The target is dynein light chain from Nosema.

Target sequence: MSDAQSVKEDKKESKEEPKNDEPVIEFDKSKKFPEEIKEEVRKALLPMLSKPSPTTISKNLVSMLNKKFGNGWNVVTGGHFSGSFTYIEGFYTECKVKDLVISIFKIYIPQK

Starting minibinder sequence: GQIVRQVNGGPEDEPIDPSKSKVVQTSPSDLVKSTTLTKNDDNTATLIITPKSDGDPDVPNSSETKDKLVFEIYVNDELVQKLELEYELN

This is the structural model for those sequences.
Amino acid sequence: MSDAQSVKEDKKESKEEPKNDEPVIEFDKSKKFPEEIKEEVRKALLPMLSKPSPTTISKNLVSMLNKKFGNGWNVVTGGHFSGSFTYIEGFYTECKVKDLVISIFKIYIPQK
Amino acid sequence: GQIVRQVNGGPEDEPIDPSKSKVVQTSPSDLVKSTTLTKNDDNTATLIITPKSDGDPDVPNSSETKDKLVFEIYVNDELVQKLELEYELN
Repeated sequence: MSDAQSVKEDKKESKEEPKNDEPVIEFDKSKKFPEEIKEEVRKALLPMLSKPSPTTISKNLVSMLNKKFGNGWNVVTGGHFSGSFTYIEGFYTECKVKDLVISIFKIYIPQK
Repeated sequence: GQIVRQVNGGPEDEPIDPSKSKVVQTSPSDLVKSTTLTKNDDNTATLIITPKSDGDPDVPNSSETKDKLVFEIYVNDELVQKLELEYELN
């Protein structure tokens, strides 16, 4: 008579929660936009994600973009809107953070 | 909330003169509570558009919760940008 010891084996996969509780930054993949610039935008957004503010986002992104990638950058941040903008071809993108849409684009700066 | 656009200086980085710079709503929409344009130290300006929301006392009687907002941005007396947005009341 064999002892039947039924040990129910729960396979506990170690569920490491993603360490990232931060909101996801999702760029519109349908737009051609330089990847290097997207990466710099992601880096600049990270410290602002805990309390995202349209003013802080717009100001800080334009400051960084103008310094690193030439003048003419515009950022429009808010919720519940869509916009129509003019821009240099290949230099428009959108990303979303929580309920905010961030439109990022470069325009020609008029010369006198 | 607010919709915020950071505005660059005028042509050839001419300093922004606050007394010659403004934002003008050119659309008839009643969904805008206020606009402000404030000069920053880095020769940019910050345009803040504050739309109405549900619960504001003057929200239009509404078959229309969605409307076009159009603004012209003047810097140093020159029209430098036209801003067209479609906004949905929330």

All structures and mutation effects described here are computed predictions, not measurements.

## Variant 1: Q6R and E86R

Binder Q6, in strand 1, rests against target S58, K59 and V62 and pairs its backbone with V75. Binder E86, in strand 6, pairs with target S82. Is predicted binding better after Q6R and E86R, or not?

It is far worse, and the binder has no reliable placement on the target. Arginine at position 6 may be too long, or be repelled by target K59, but the two mutations cannot be judged separately.

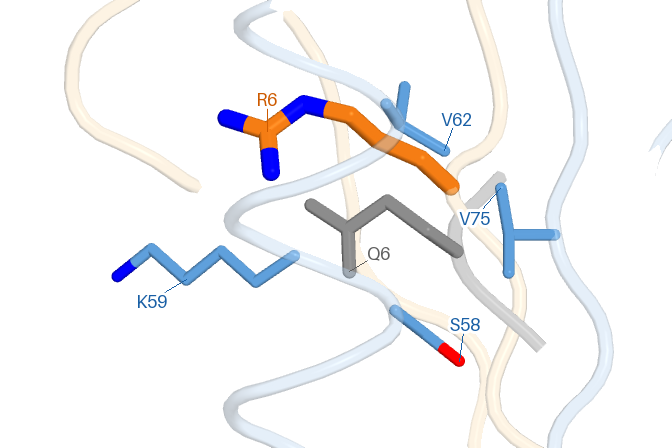
Q6R, with the old side chain in gray, the new one in orange, and target S58, K59, V62 and V75 in blue. Dashes in these pictures mark polar contacts in a single prediction; the text counts only contacts that most of the models share.

## Variant 2: Y87N

Binder Y87, in strand 6, lies against target H80. Would you rate Y87N as positive, negative or null for affinity?

Negative, most likely: the predicted loss is large, and the bound arrangement becomes uncertain. A small amide probably cannot replace the broad surface that a tyrosine ring offers to histidine.

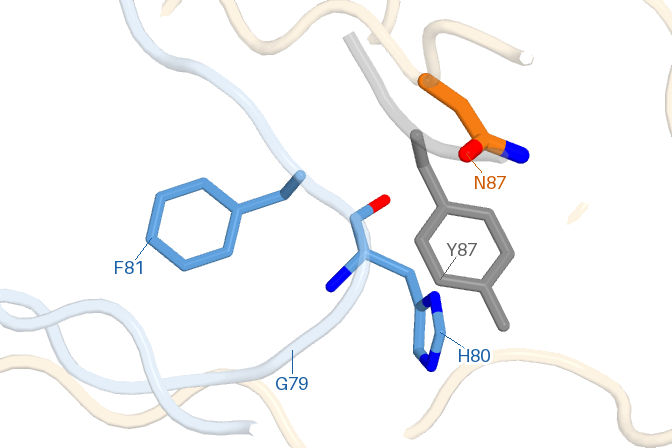
Y87N laid onto the earlier design's pose, near target G79, H80 and F81.

## Variant 3: V4T and T46E

Binder V4 nestles against target P54 and T55, while its backbone hydrogen-bonds to S58 and T77. Binder T46, in strand 4, touches target K59. Is the variant with V4T and T46E an improvement or a regression?

A large predicted regression, with no dependable docking. Threonine may put a hydroxyl where a methyl fits better. Glutamate near a lysine looks attractive, but any such benefit fails to rescue the pair.

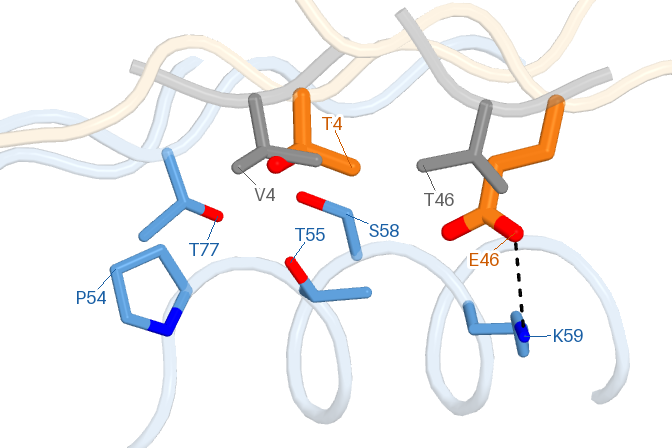
V4T and T46E with target P54, T55, S58, K59 and T77.

## Variant 4: I3Q, E86Y and E88F

Binder I3 contacts target F81, and binder E86 and E88 pair with the backbones of target S82 and H80. Is binding better after I3Q, E86Y and E88F, or not?

It is predicted to be much worse, and no trustworthy complex emerges. Glutamine may weaken the hydrophobic contact with target F81, though either new ring could also be responsible.

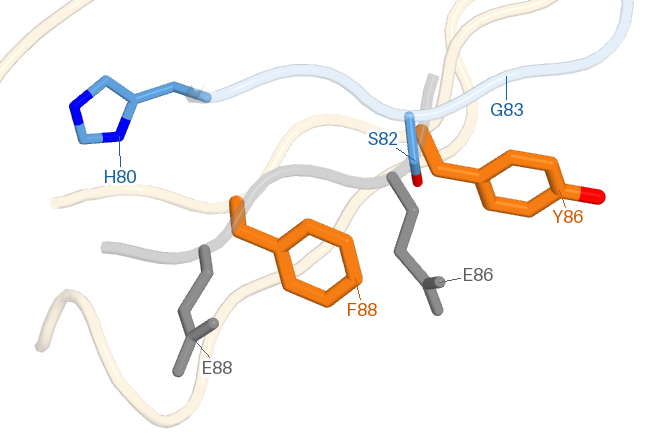
E86Y and E88F beside target H80, S82 and G83.

## Variant 5: E12Y and Y87K

Binder E12, in a loop, touches target K112 and hydrogen-bonds to its backbone, while binder Y87 meets target H80. Are E12Y and Y87K together positive, negative or null for affinity?

Strongly negative, according to the prediction, which leaves the binder's position unresolved. As with Y87N, losing the ring is a plausible cause, although E12Y may contribute.

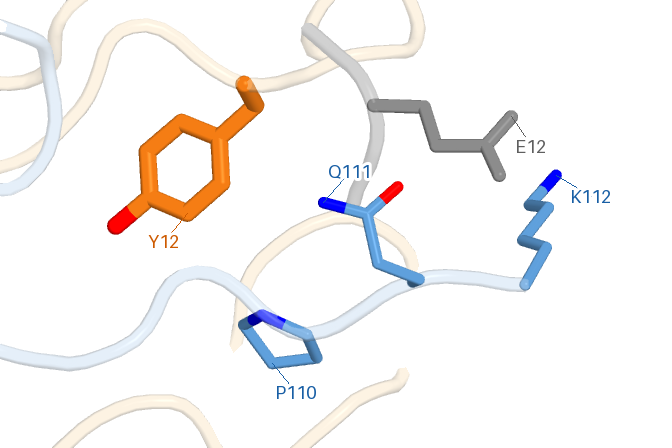
E12Y laid onto the earlier design's pose, near target P110, Q111 and K112.

## Variant 6: I3N, Q6F and E12F

Binder I3 touches target F81, binder Q6 faces the target helix bearing S58, K59 and V62, and binder E12 reaches target K112. Do I3N, Q6F and E12F bring an improvement or a regression?

A steep regression in modelled binding, with no clear pose to inspect. Phenylalanine at position 6 could crowd the helix, and asparagine at position 3 gives up hydrophobic surface, but neither is tested alone.

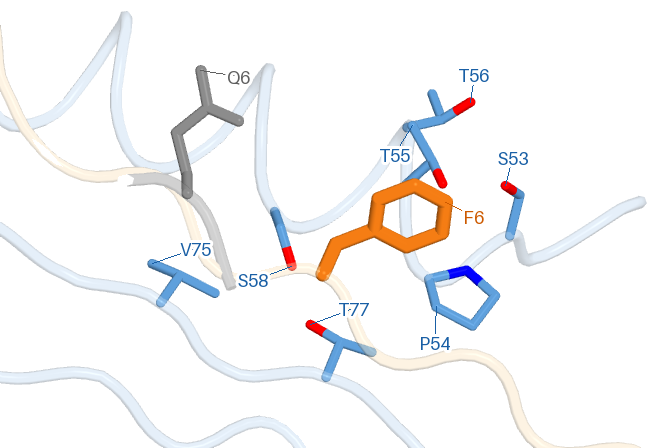
Q6F laid onto the earlier design's pose, with target residues including T55, S58, V75 and T77.

## Variant 7: I48T, L85F and E86I

Binder I48 only grazes target T55. Binder L85 sits against target F81 and F85, and binder E86 pairs with target S82. Is predicted binding better after I48T, L85F and E86I, or not?

It is far worse, and the binder cannot be placed with confidence. A rigid ring may fit the two target phenylalanines less well than leucine does, though the other mutations remain suspects.

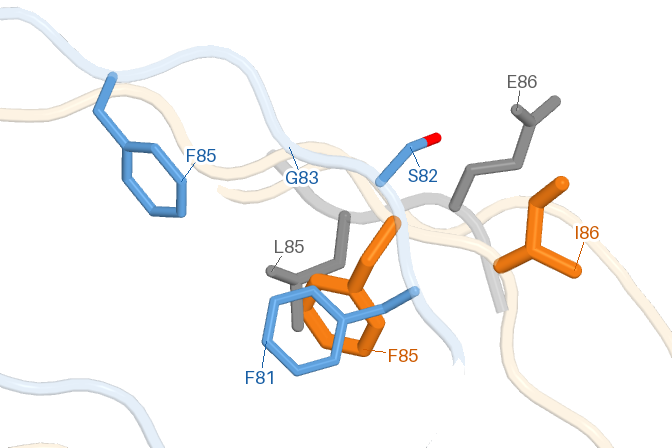
Binder mutations L85F and E86I with target F81, S82, G83 and F85.

## Variant 8: D13T

Binder D13, in a loop, makes only marginal contact with target N71. Would you rate D13T as positive, negative or null for predicted affinity?

Negative, most likely. The threonine finds no lasting contact. Elsewhere, binder Q6 loses its packing with target S58 and its backbone bond to V75, and binder N40 loses its hydrogen bond to target K59. Aspartate may therefore support a loop shape that helps seat strand 1.

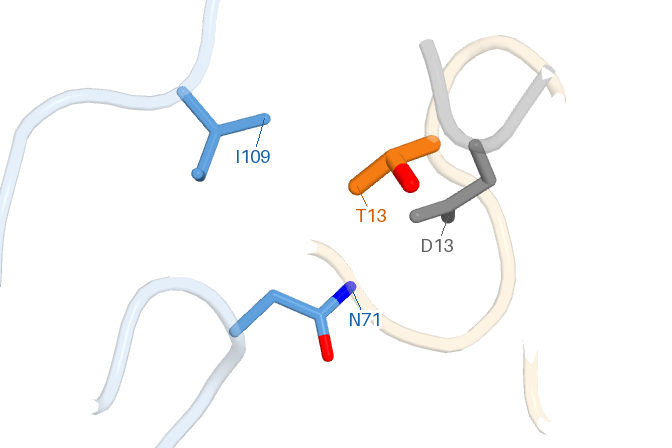
D13T near target N71 and I109.

## Variant 9: Q6K and T46F

Binder Q6 and T46 both touch target K59, with Q6 also meeting target S58, V62 and V75. In terms of binding, is the variant with Q6K and T46F an improvement or a regression?

A large predicted regression, without a credible docked structure. Lysine brings positive charge close to target K59, and phenylalanine adds bulk beside it. Either could disturb the fit.

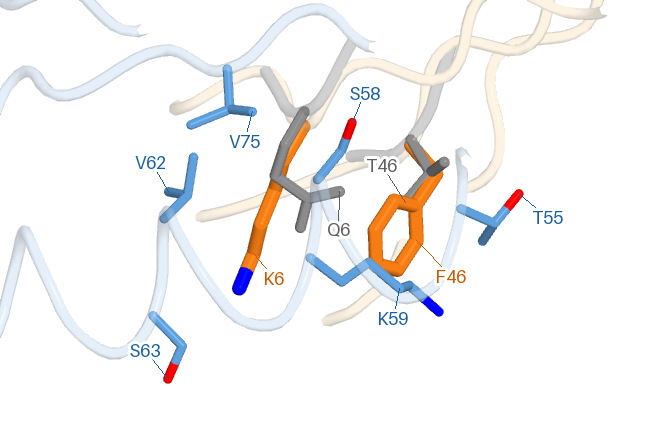
Q6K and T46F laid onto the earlier design's pose, with target residues including S58, K59 and V62.

## Variant 10: N90I

Binder N90, at the end of the chain, leans on target H80. Is binding better after N90I, or not?

It is predicted to be worse. Isoleucine still touches target H80, but hydrogen bonds disappear between binder N40 and target K59, and between binder Q81 and target N74. The chain end may prefer a polar side chain, though the local contact does not explain those distant losses.

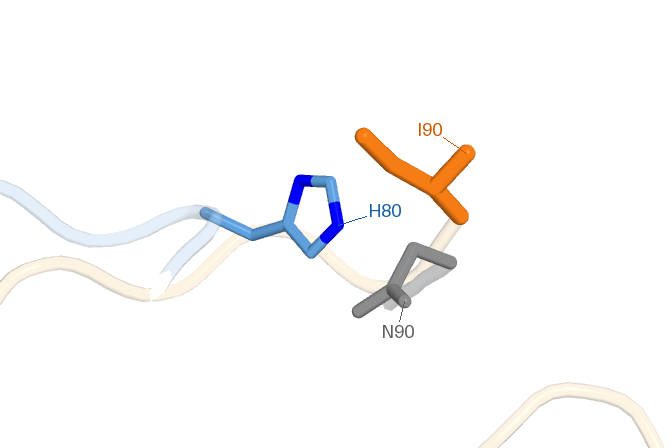
N90I beside target H80.

## Variant 11: Y87W and E88M

Binder Y87 presses against target H80, and binder E88 pairs with that histidine's backbone. Are Y87W and E88M positive, negative or null for affinity?

Negative, most likely, with a large computed drop and an uncertain pose. Keeping an aromatic ring is not enough here: tryptophan may be too big, or losing the glutamate may matter. The starting sequence remains the best design so far.

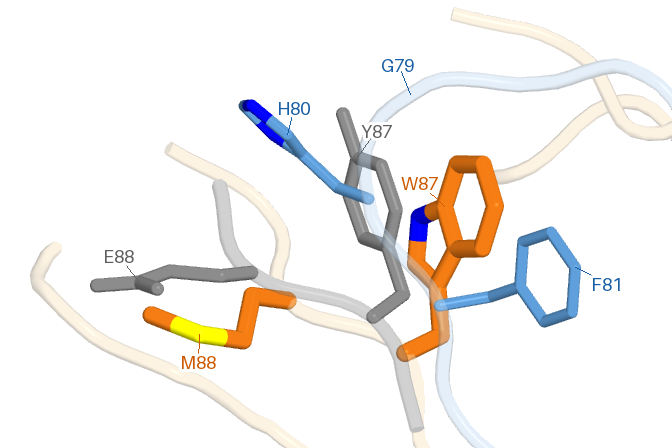
Y87W and E88M with target G79, H80 and F81.

## Variant 12: R5V, Q6A and N40D

Binder R5 hydrogen-bonds to target N74 and touches V76. Binder Q6 lies against target S58, K59 and V62, and binder N40, in strand 3, hydrogen-bonds to that same lysine. Do R5V, Q6A and N40D bring an improvement or a regression?

A predicted improvement, and all three are carried forward. Binder V5 keeps the contact with target V76 but drops the bond to N74. Binder A6 retains target S58, V62 and V75 while releasing K59, which now forms a salt bridge with binder D40. Binder N8 trades its hydrogen bonds to target N66 and W73 for contact with G72.

The charge pair and reduced crowding at the helix plausibly help, but no single mutation can take the credit.

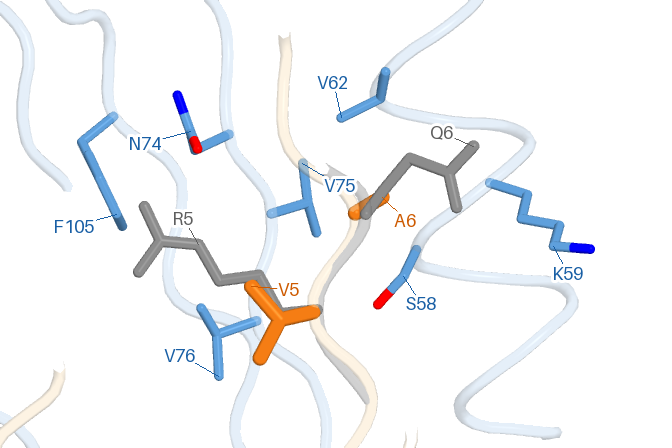
Q6A and R5V with target residues including S58, K59, V62, N74 and V76.

## Variant 13: G9L

Binder G9, in the loop after strand 1, has no consistent contact with the target. Is predicted binding better after G9L, or not?

Better, yes, and G9L joins the best design so far. Leucine only brushes target N71 and I109, but neighbouring binder N8 gains a backbone pairing with target W73 while losing contact with G72. Replacing flexible glycine may steady the end of the strand.

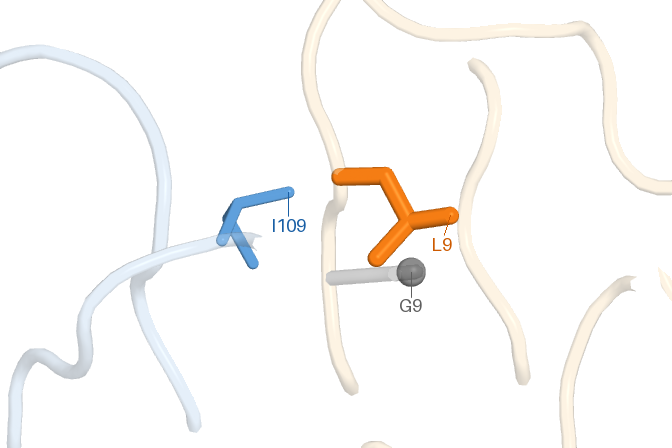
G9L near target I109.

## Variant 14: A6V

Binder A6 touches target S58 and V62 and pairs with V75. Would you rate A6V as positive, negative or null for predicted affinity?

Negative, most likely, so alanine stays. Valine keeps those contacts and adds target K59, a reminder that more contact need not mean a better fit. Its branched side chain may crowd the helix.

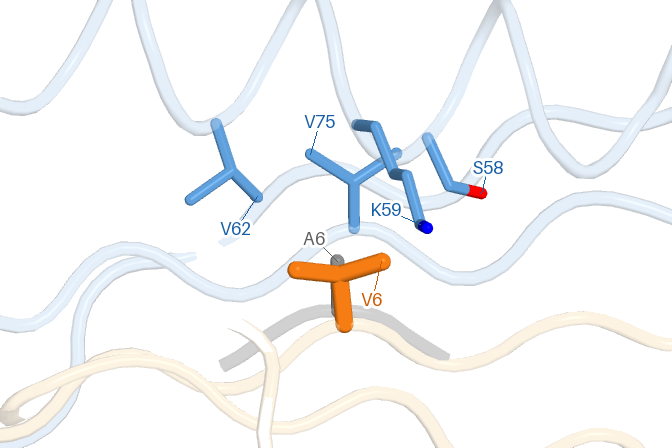
A6V with target S58, K59, V62 and V75.

## Variant 15: N8V, I48T and E86P

In the best design so far, binder N8 touches and hydrogen-bonds to target N66 and pairs with W73. Binder I48 skims target T55, and binder E86 pairs with target S82. Do N8V, I48T and E86P bring an improvement or a regression?

A severe predicted regression, with no reliable bound arrangement. Proline lacks the backbone NH used in strand pairing, and valine's side chain cannot hydrogen-bond. Both are plausible causes, and I48T cannot be excluded.

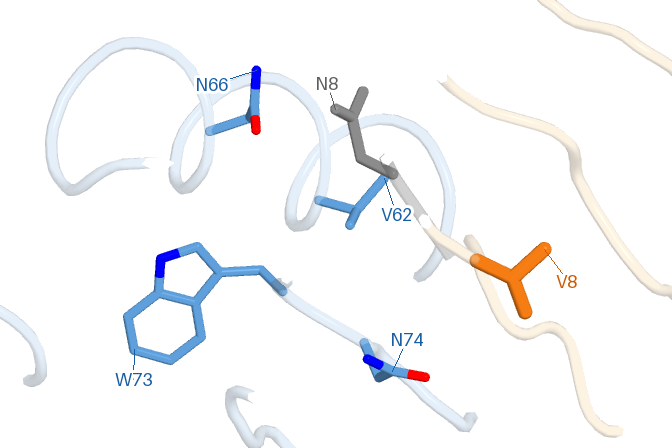
N8V laid onto the earlier design's pose, near target V62, N66, W73 and N74.

## Variant 16: A45V and N90Q

Binder A45, in strand 4, has no regular target contact, while binder N90 rests on target H80. Is predicted binding better after A45V and N90Q, or not?

Better, yes, and both are kept. Binder Q90 still touches target H80 and adds a hydrogen bond to it, perhaps through its longer reach. Binder V45 finds no steady partner, but adjacent T44 now meets target V62, and binder N8 regains target G72. Valine could thus be helping indirectly, so the credit remains unassigned.

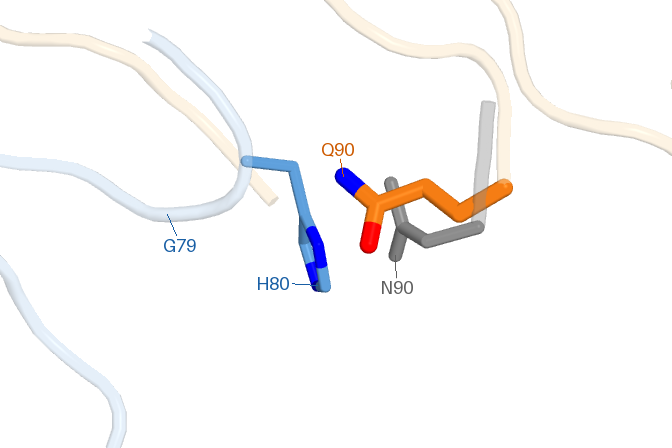
N90Q beside target G79 and H80.

## What this target wants

The best design overall carries R5V, Q6A, G9L, N40D, A45V and N90Q, and is predicted to bind far better than the starting design.

Final sequence: GQIVVAVNLGPEDEPIDPSKSKVVQTSPSDLVKSTTLTKDDDNTVTLIITPKSDGDPDVPNSSETKDKLVFEIYVNDELVQKLELEYELQ

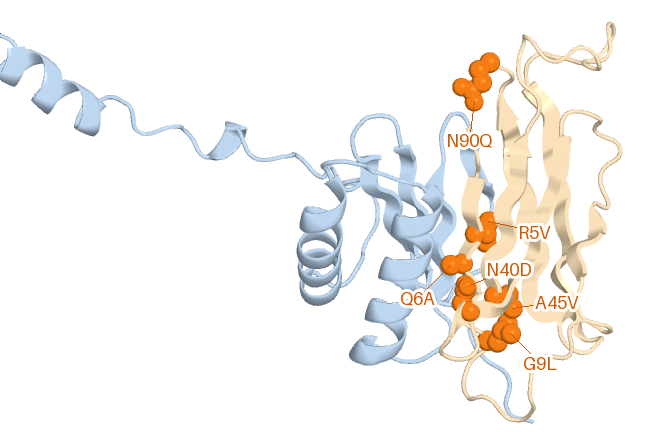
The final complex, with the target in pale blue, the binder in pale orange, and side chains that differ from the start as orange spheres.

The predictions favor a binder that pairs backbones with the target along two strands. Binder V4, A6 and N8 pair with target T77, V75 and W73, while binder E84, E86 and E88 pair with target S84, S82 and H80.

Hydrophobic side chains accompany this pairing: binder I3, L83 and L85 cover the patch formed by target F81 and F85, binder V4 meets target P54 and T55, and binder V5 meets target V76. Along the target helix, the favored combination is a small alanine at binder position 6, an aspartate at 40 for target K59, and an asparagine at 8 for target N66. Target H80 appears best served by tyrosine at binder position 87 and a polar amide at 90. In the binder loop, leucine is favored over glycine at 9, and aspartate over threonine at 13, despite little direct contact.

The predictions argue directly against valine at binder position 6, asparagine at 87 and isoleucine at 90. From combined mutations, and so less certainly, they also discourage bulky or positive residues at 6, polar replacements at 3 and 4, a ring at 85 and proline within strand 6.